Interface swaps in a nanobody against ribosomal protein L30e

The target was 50S ribosomal protein L30e, with the sequence: MKLEEAVNKGKVIFGKREVERALRRGEVEEVIVAKNCPAELREEIESLAKDFKIKVREFPGDNEELGIKCKRQHLISIVAIVKGNED

The starting nanobody, numbered sequentially along its chain like the target, was: QVQLQESGGGLVQAGGSLRLSCAASGSTSSINTMGWYRQAPGKEREFVAGIFSSGRTNYADSVKGRFTISRDNDTVYLQMNSLKPEDTAVYYCAAYVRVDYLTDEIEEYWGQGTQVTVSS

Predicted structure:
Amino acid sequence: MKLEEAVNKGKVIFGKREVERALRRGEVEEVIVAKNCPAELREEIESLAKDFKIKVREFPGDNEELGIKCKRQHLISIVAIVKGNED
Amino acid sequence: QVQLQESGGGLVQAGGSLRLSCAASGSTSSINTMGWYRQAPGKEREFVAGIFSSGRTNYADSVKGRFTISRDNDTVYLQMNSLKPEDTAVYYCAAYVRVDYLTDEIEEYWGQGTQVTVSS
Repeated sequence: MKLEEAVNKGKVIFGKREVERALRRGEVEEVIVAKNCPAELREEIESLAKDFKIKVREFPGDNEELGIKCKRQHLISIVAIVKGNED
Repeated sequence: QVQLQESGGGLVQAGGSLRLSCAASGSTSSINTMGWYRQAPGKEREFVAGIFSSGRTNYADSVKGRFTISRDNDTVYLQMNSLKPEDTAVYYCAAYVRVDYLTDEIEEYWGQGTQVTVSS
């Protein structure tokens, strides 16, 4: 699912705490990080996502641009797209 | 802590203009983003316009070309032109502060709101 489509459908989760919880629950389709995501935070998320075989990709913009793309008016360094049709 | 005070609301005829102001006080050096939201009776609060510390702006589609957000130090302004009855709402100033750069955790601060009424 593209990020824009996921945002419009409310299929996104923001921030380290919520994304880590969703990864451990098997709810995540993909993780996206801003270009300027702090290195320590990125490494933590990548390590956890790898354990659950979830891809982490880089958004082609900074955390301001990612926030705007997600229709939020604040910085977003990490967003997760949640799996559809989970029961 | 951050305190926000809106001003400039009022009653105006359709096609008219208003300028809203929001003054931030307190621990303002850590504010990343300031902006405006609005809520009409019986509707959810919706985004209107925002301005980042970088100067980058963003607008809701419904106000593009009519509204302009600007910032002078700790005061943010919303110039509202070509007002329509559907712009009638309580307008809220918001500020976002990043409290933990490692987790990208934020705090939201809100003003009390200022009423804008656009008569036909």

All structures and outcomes were computed, and none was confirmed by experiment.

The first mutant combined N32→D in CDR1 with F52→L in CDR2 and was predicted to be damaging. Binder N32 had rested against target L75, while F52 had lain among target E64, I68, Q73, H74 and L75. Leucine may have covered that patch less well than an aromatic ring, but the mutant could not be placed reliably, and the starting design remained the current lead.

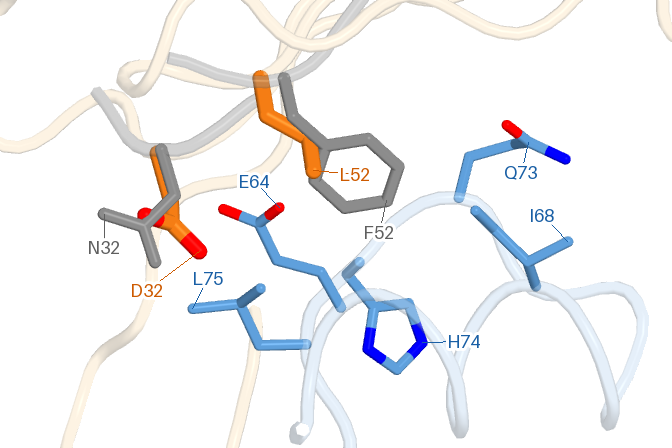
F52→L and N32→D are shown with old side chains in gray, new ones in orange, and target E64, I68, Q73, H74 and L75 in blue. In every panel, a dashed line is a polar contact in that particular model; a bond that most other predictions lack is treated as absent in the text.

Pairing F52→L with R56→Y, also in CDR2, was expected to give a weaker binder. Binder R56 had formed a salt bridge with target E64 and leaned on E65 and I68. No dependable complex emerged, so the loss of positive charge beside these acidic residues was only a possible cause.

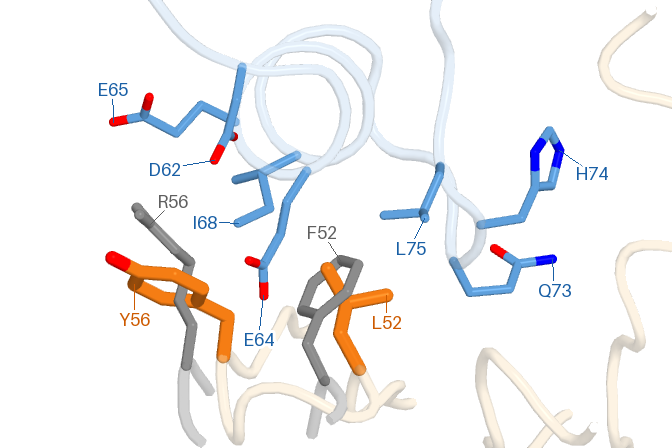
F52→L and R56→Y are shown with target residues including E64, E65, I68 and Q73.

With I106→V in CDR3 as its partner, F52→L was predicted to be damaging. Binder I106 had contacted target H74, and the new contacts were uncertain. The recurrence of F52→L cast suspicion on losing the ring, although that swap was never tested alone.

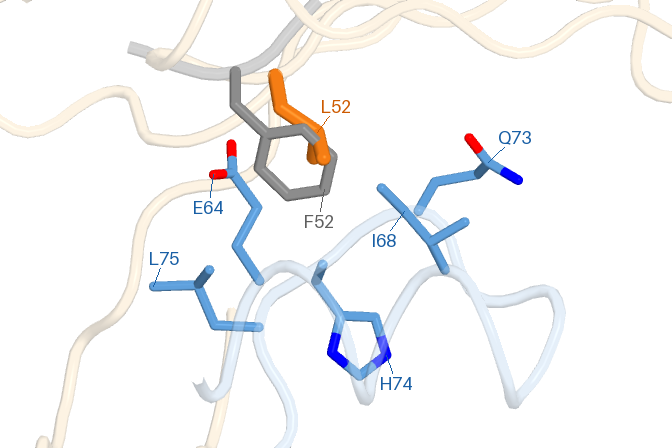
F52→L is shown among target E64, I68, Q73, H74 and L75.

The CDR3 swaps Y96→K and Y101→T were predicted to be tolerated, without displacing the current lead. Binder Y96 had lain against target Q73 and H74, and lysine kept the H74 contact, perhaps through its long aliphatic stem. Binder position 101 only grazed target P38 either way. Neither tyrosine appeared essential in this pairing.

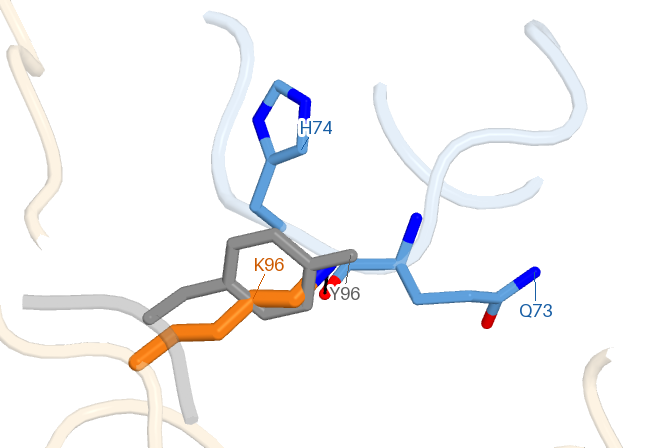
Y96→K is shown beside target Q73 and H74.

A mutant carrying R56→N and Y96→H was expected to be a weaker binder. Its position on the target was unresolved. Short, neutral asparagine could not reproduce the salt bridge to target E64, though the histidine may also have contributed.

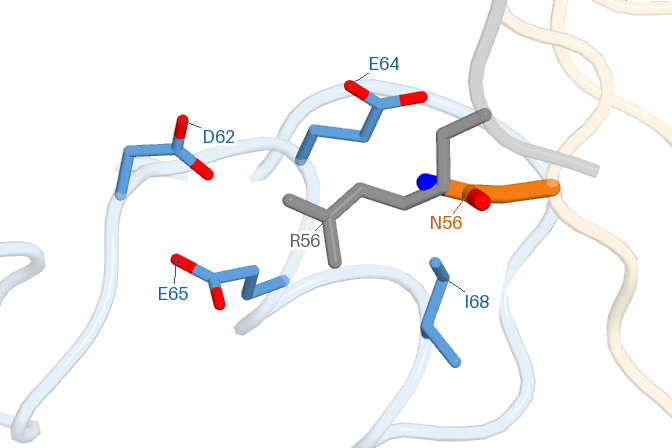
R56→N is shown with target D62, E64, E65 and I68.

Combining N58→A in CDR2 with Y96→F was predicted to be damaging. Binder N58 had hydrogen-bonded to target Q73, which Y96 also touched. Removing polar groups around this glutamine was a plausible cost, but there was no trustworthy model of the mutant complex.

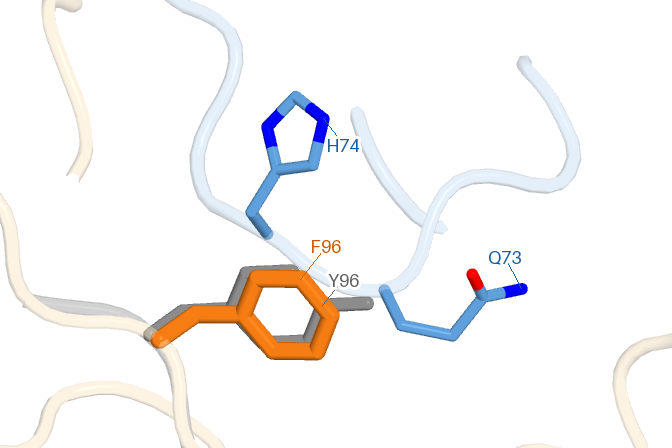
Y96→F is shown next to target Q73 and H74.

The swaps T33→S in CDR1 and I106→N were predicted to be strongly advantageous, and both entered the current lead. Serine kept threonine's hydrogen bond to the backbone of target Q73 and added one to its side chain. Asparagine preserved isoleucine's contact with target H74 while hydrogen-bonding to that histidine and to the backbone of L75. Nearby, binder T103 gained a backbone hydrogen bond with target K16, and binder D104 gained contact with target I76 and a bond to the backbone of I78. Small polar side chains seemed to suit these exposed donors and acceptors, although neither swap could be credited separately.

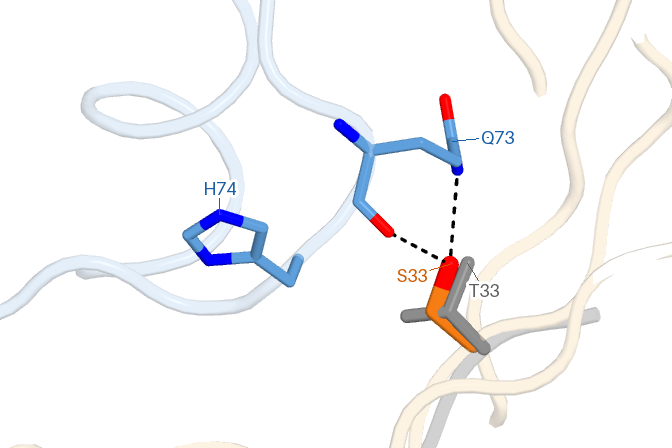
T33→S is shown with target Q73 and H74.

Introducing Y96→L and D104→R into CDR3 was expected to yield a much weaker binder. Binder D104 had nestled against target G15, I76 and S77, hydrogen-bonding to the S77 side chain and the backbone of S77 and I78. No reliable arrangement was found for the mutant. A long, positive arginine probably fitted poorly where a compact acceptor had been.

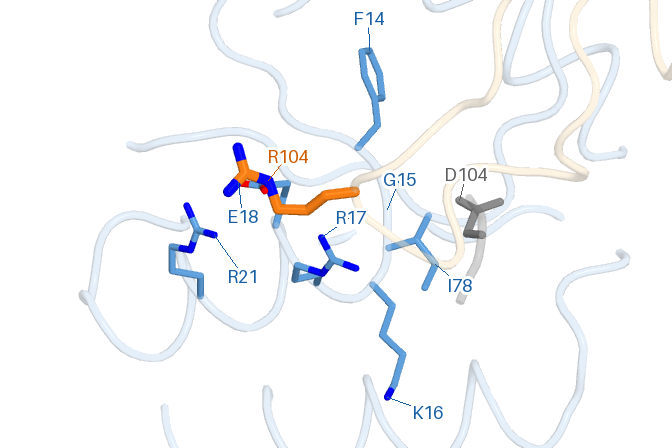
D104→R is laid onto the earlier design's pose, with target residues including G15, K16, R17 and I78.

In CDR1, N32→M with M34→Q was predicted to be severely damaging. Binder position 32 still met target L75, and position 34 still only brushed target Q73. Binder N106, however, lost its hydrogen bond to the target L75 backbone, suggesting an indirect disturbance that hardly explained so large an effect.

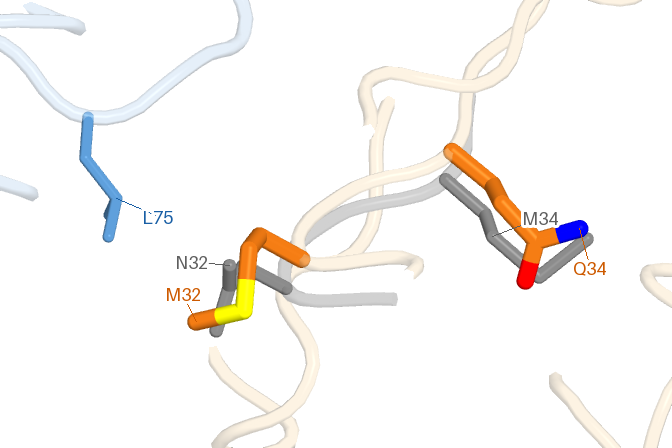
N32→M and M34→Q are shown with target L75.

The mutant with S54→G in CDR2 and D104→M was expected to be a far weaker binder. Glycine removed the hydroxyl that had bonded to target E64, and methionine removed the carboxylate facing target S77 and I78. Either loss could have mattered, and the binding geometry was too uncertain to tell.

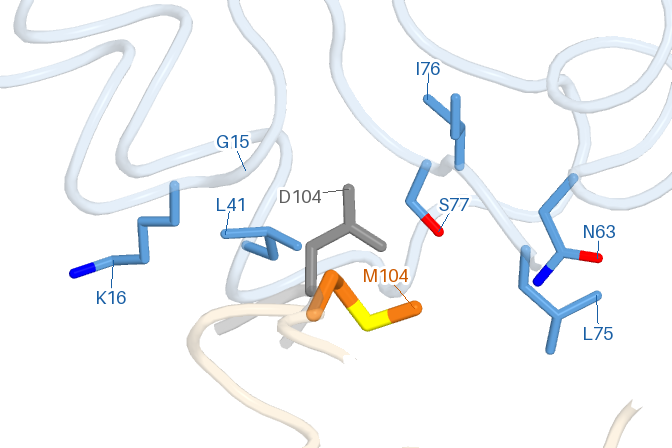
D104→M is shown with target residues including G15, K16, I76 and S77.

The single CDR3 swap T103→Q was predicted to be advantageous and was carried forward. Like threonine, glutamine made a backbone-to-backbone hydrogen bond with target K16. The gains lay elsewhere: binder R98 bonded to target S77, and binder D104 settled against target I78. Replacing a β-branched residue may have let the loop seat itself better.

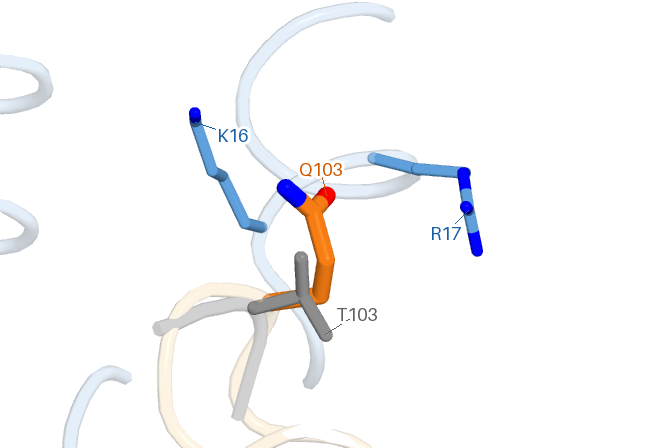
T103→Q is shown near target K16 and R17.

Together, G50→L in CDR2 and L102→Y in CDR3 were predicted to be highly damaging. Binder L50 pressed on target Q73, which glycine had scarcely reached, and binder Y102 extended leucine's contact with target E40 to K16 and L41. Framework Y37 of the binder also engaged Q73, but binder S33 lost its bond to that side chain, F52 lost contact with it, and R56 lost a salt bridge with target E65. The added bulk apparently made new contacts at the expense of more useful ones.

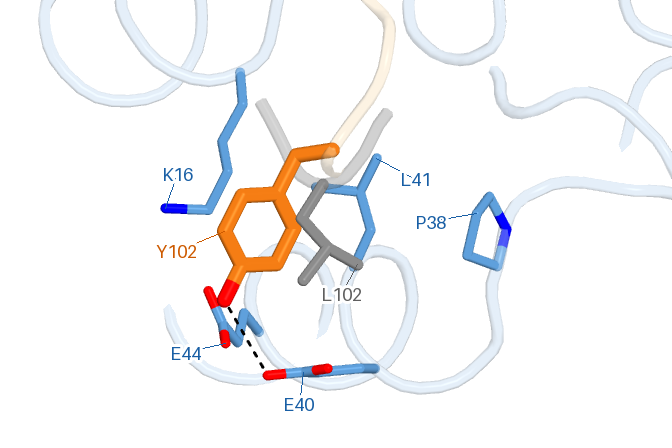
L102→Y is shown with target K16, P38, E40, L41 and E44.

Swapping Y96→T and D104→N was expected to produce a much weaker binder. Threonine retained contact with target H74 and bonded to the Q73 backbone. Asparagine, though nearly aspartate's shape, lay against target G15 and gave up the hydrogen bonds to S77 and I78. Binder S33, R56 and R98 also lost links to target Q73, E65 and S77, respectively. This suggested a need for the carboxylate itself, although D104 was never changed alone.

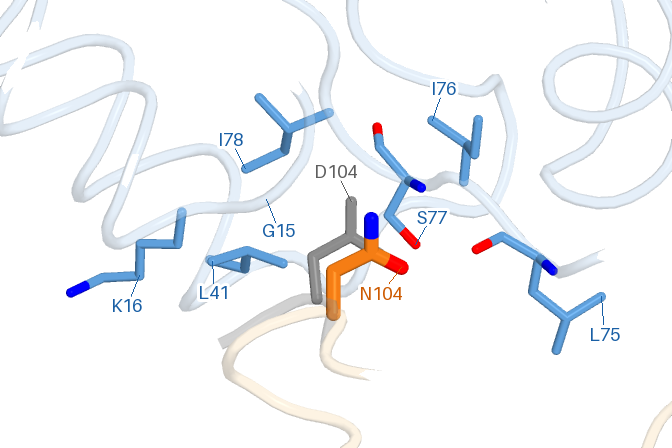
D104→N is shown with target residues including G15, I76, S77 and I78.

The pair F52→S and Y96→W was predicted to be very damaging. Tryptophan kept tyrosine's contacts with target Q73 and H74. Serine hydrogen-bonded to target E64 but no longer reached I68, Q73, H74 or L75. Binder Y37 gained contact with target Q73, while binder S33, N58 and D104 lost interactions with target Q73, I68 and I78, respectively. A new hydrogen bond seemed a poor substitute for the ring's broad coverage.

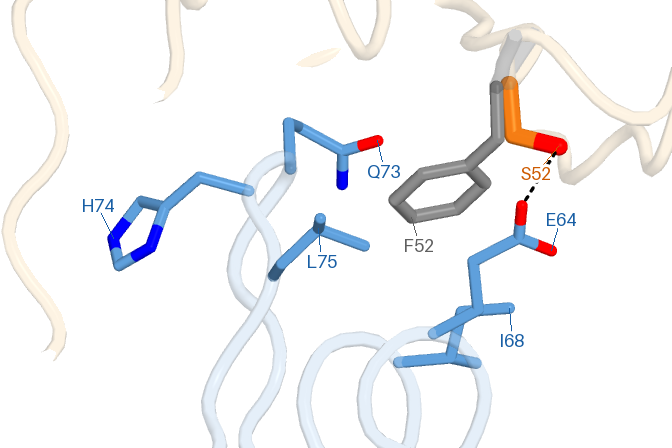
F52→S is shown among target E64, I68, Q73, H74 and L75.

A mutant bearing M34→R and the CDR3 swap E105→T was expected to be a stronger binder, and it became the current lead. Arginine, like methionine, only skimmed target Q73. Binder E105 had formed a salt bridge with target R17, whereas threonine made no lasting contact with the target. These contacts did not explain the gain.

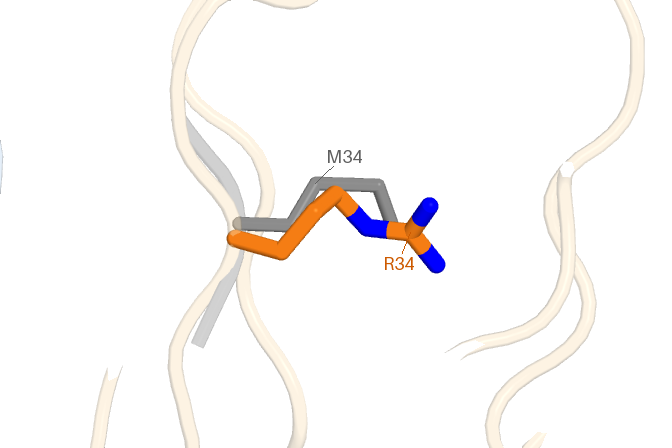
M34→R is shown with no target residue close enough to be drawn.

The swap R56→K was predicted to be tolerated, leaving the current lead unchanged. Arginine had formed salt bridges with target D62 and E64 and touched E65 and I68. Lysine paired with E65 instead and stayed against I68, suggesting that this acidic patch accepted either positive side chain.

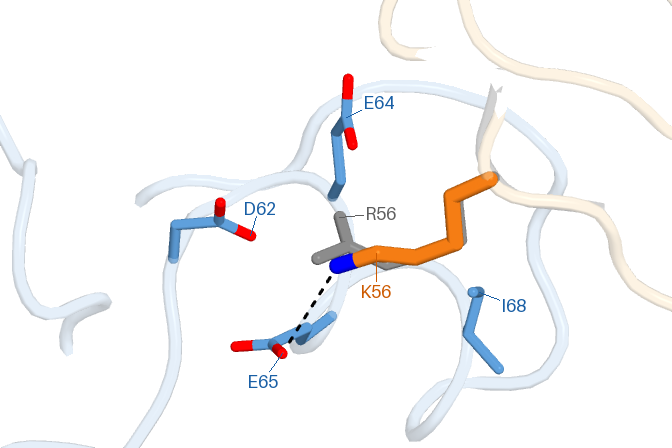
R56→K is shown with target D62, E64, E65 and I68.

The best design carried T33→S, M34→R, T103→Q, E105→T and I106→N and was expected to be a far stronger binder than the start. Its interface was modelled with confidence, and its sequence was: QVQLQESGGGLVQAGGSLRLSCAASGSTSSINSRGWYRQAPGKEREFVAGIFSSGRTNYADSVKGRFTISRDNDTVYLQMNSLKPEDTAVYYCAAYVRVDYLQDTNEEYWGQGTQVTVSS

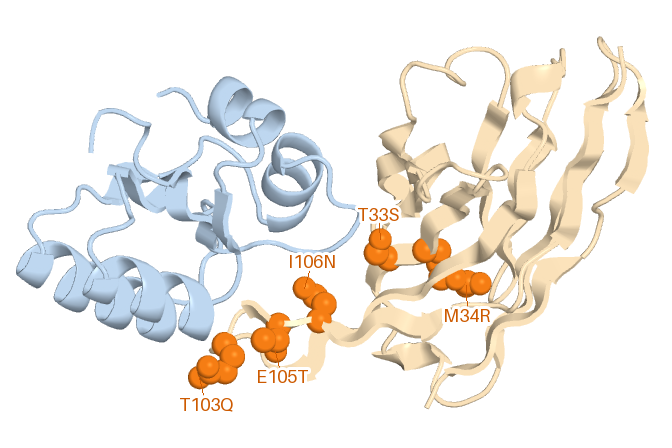
The whole final complex is shown with the target in pale blue, the binder in pale orange and side chains that differ from the start as orange spheres.

Overall, the predictions favored a binder that gripped the target stretch from Q73 to I78. Around target Q73, H74 and L75, they favored an aromatic ring at binder position 52 and compact hydrogen-bonding side chains at 33, 58 and 106. Target S77 and I78 were best met by aspartate at binder 104, with glutamine beside it at 103. The target's acidic D62, E64 and E65 suited arginine or lysine at binder 56, supported by serine at 54, while binder 96 and 101 allowed some latitude. Although paired swaps left individual blame uncertain, the predictions argued against shrinking binder F52, neutralizing R56, replacing D104, or adding bulk at 50 and 102 together, even where that bulk created new contacts.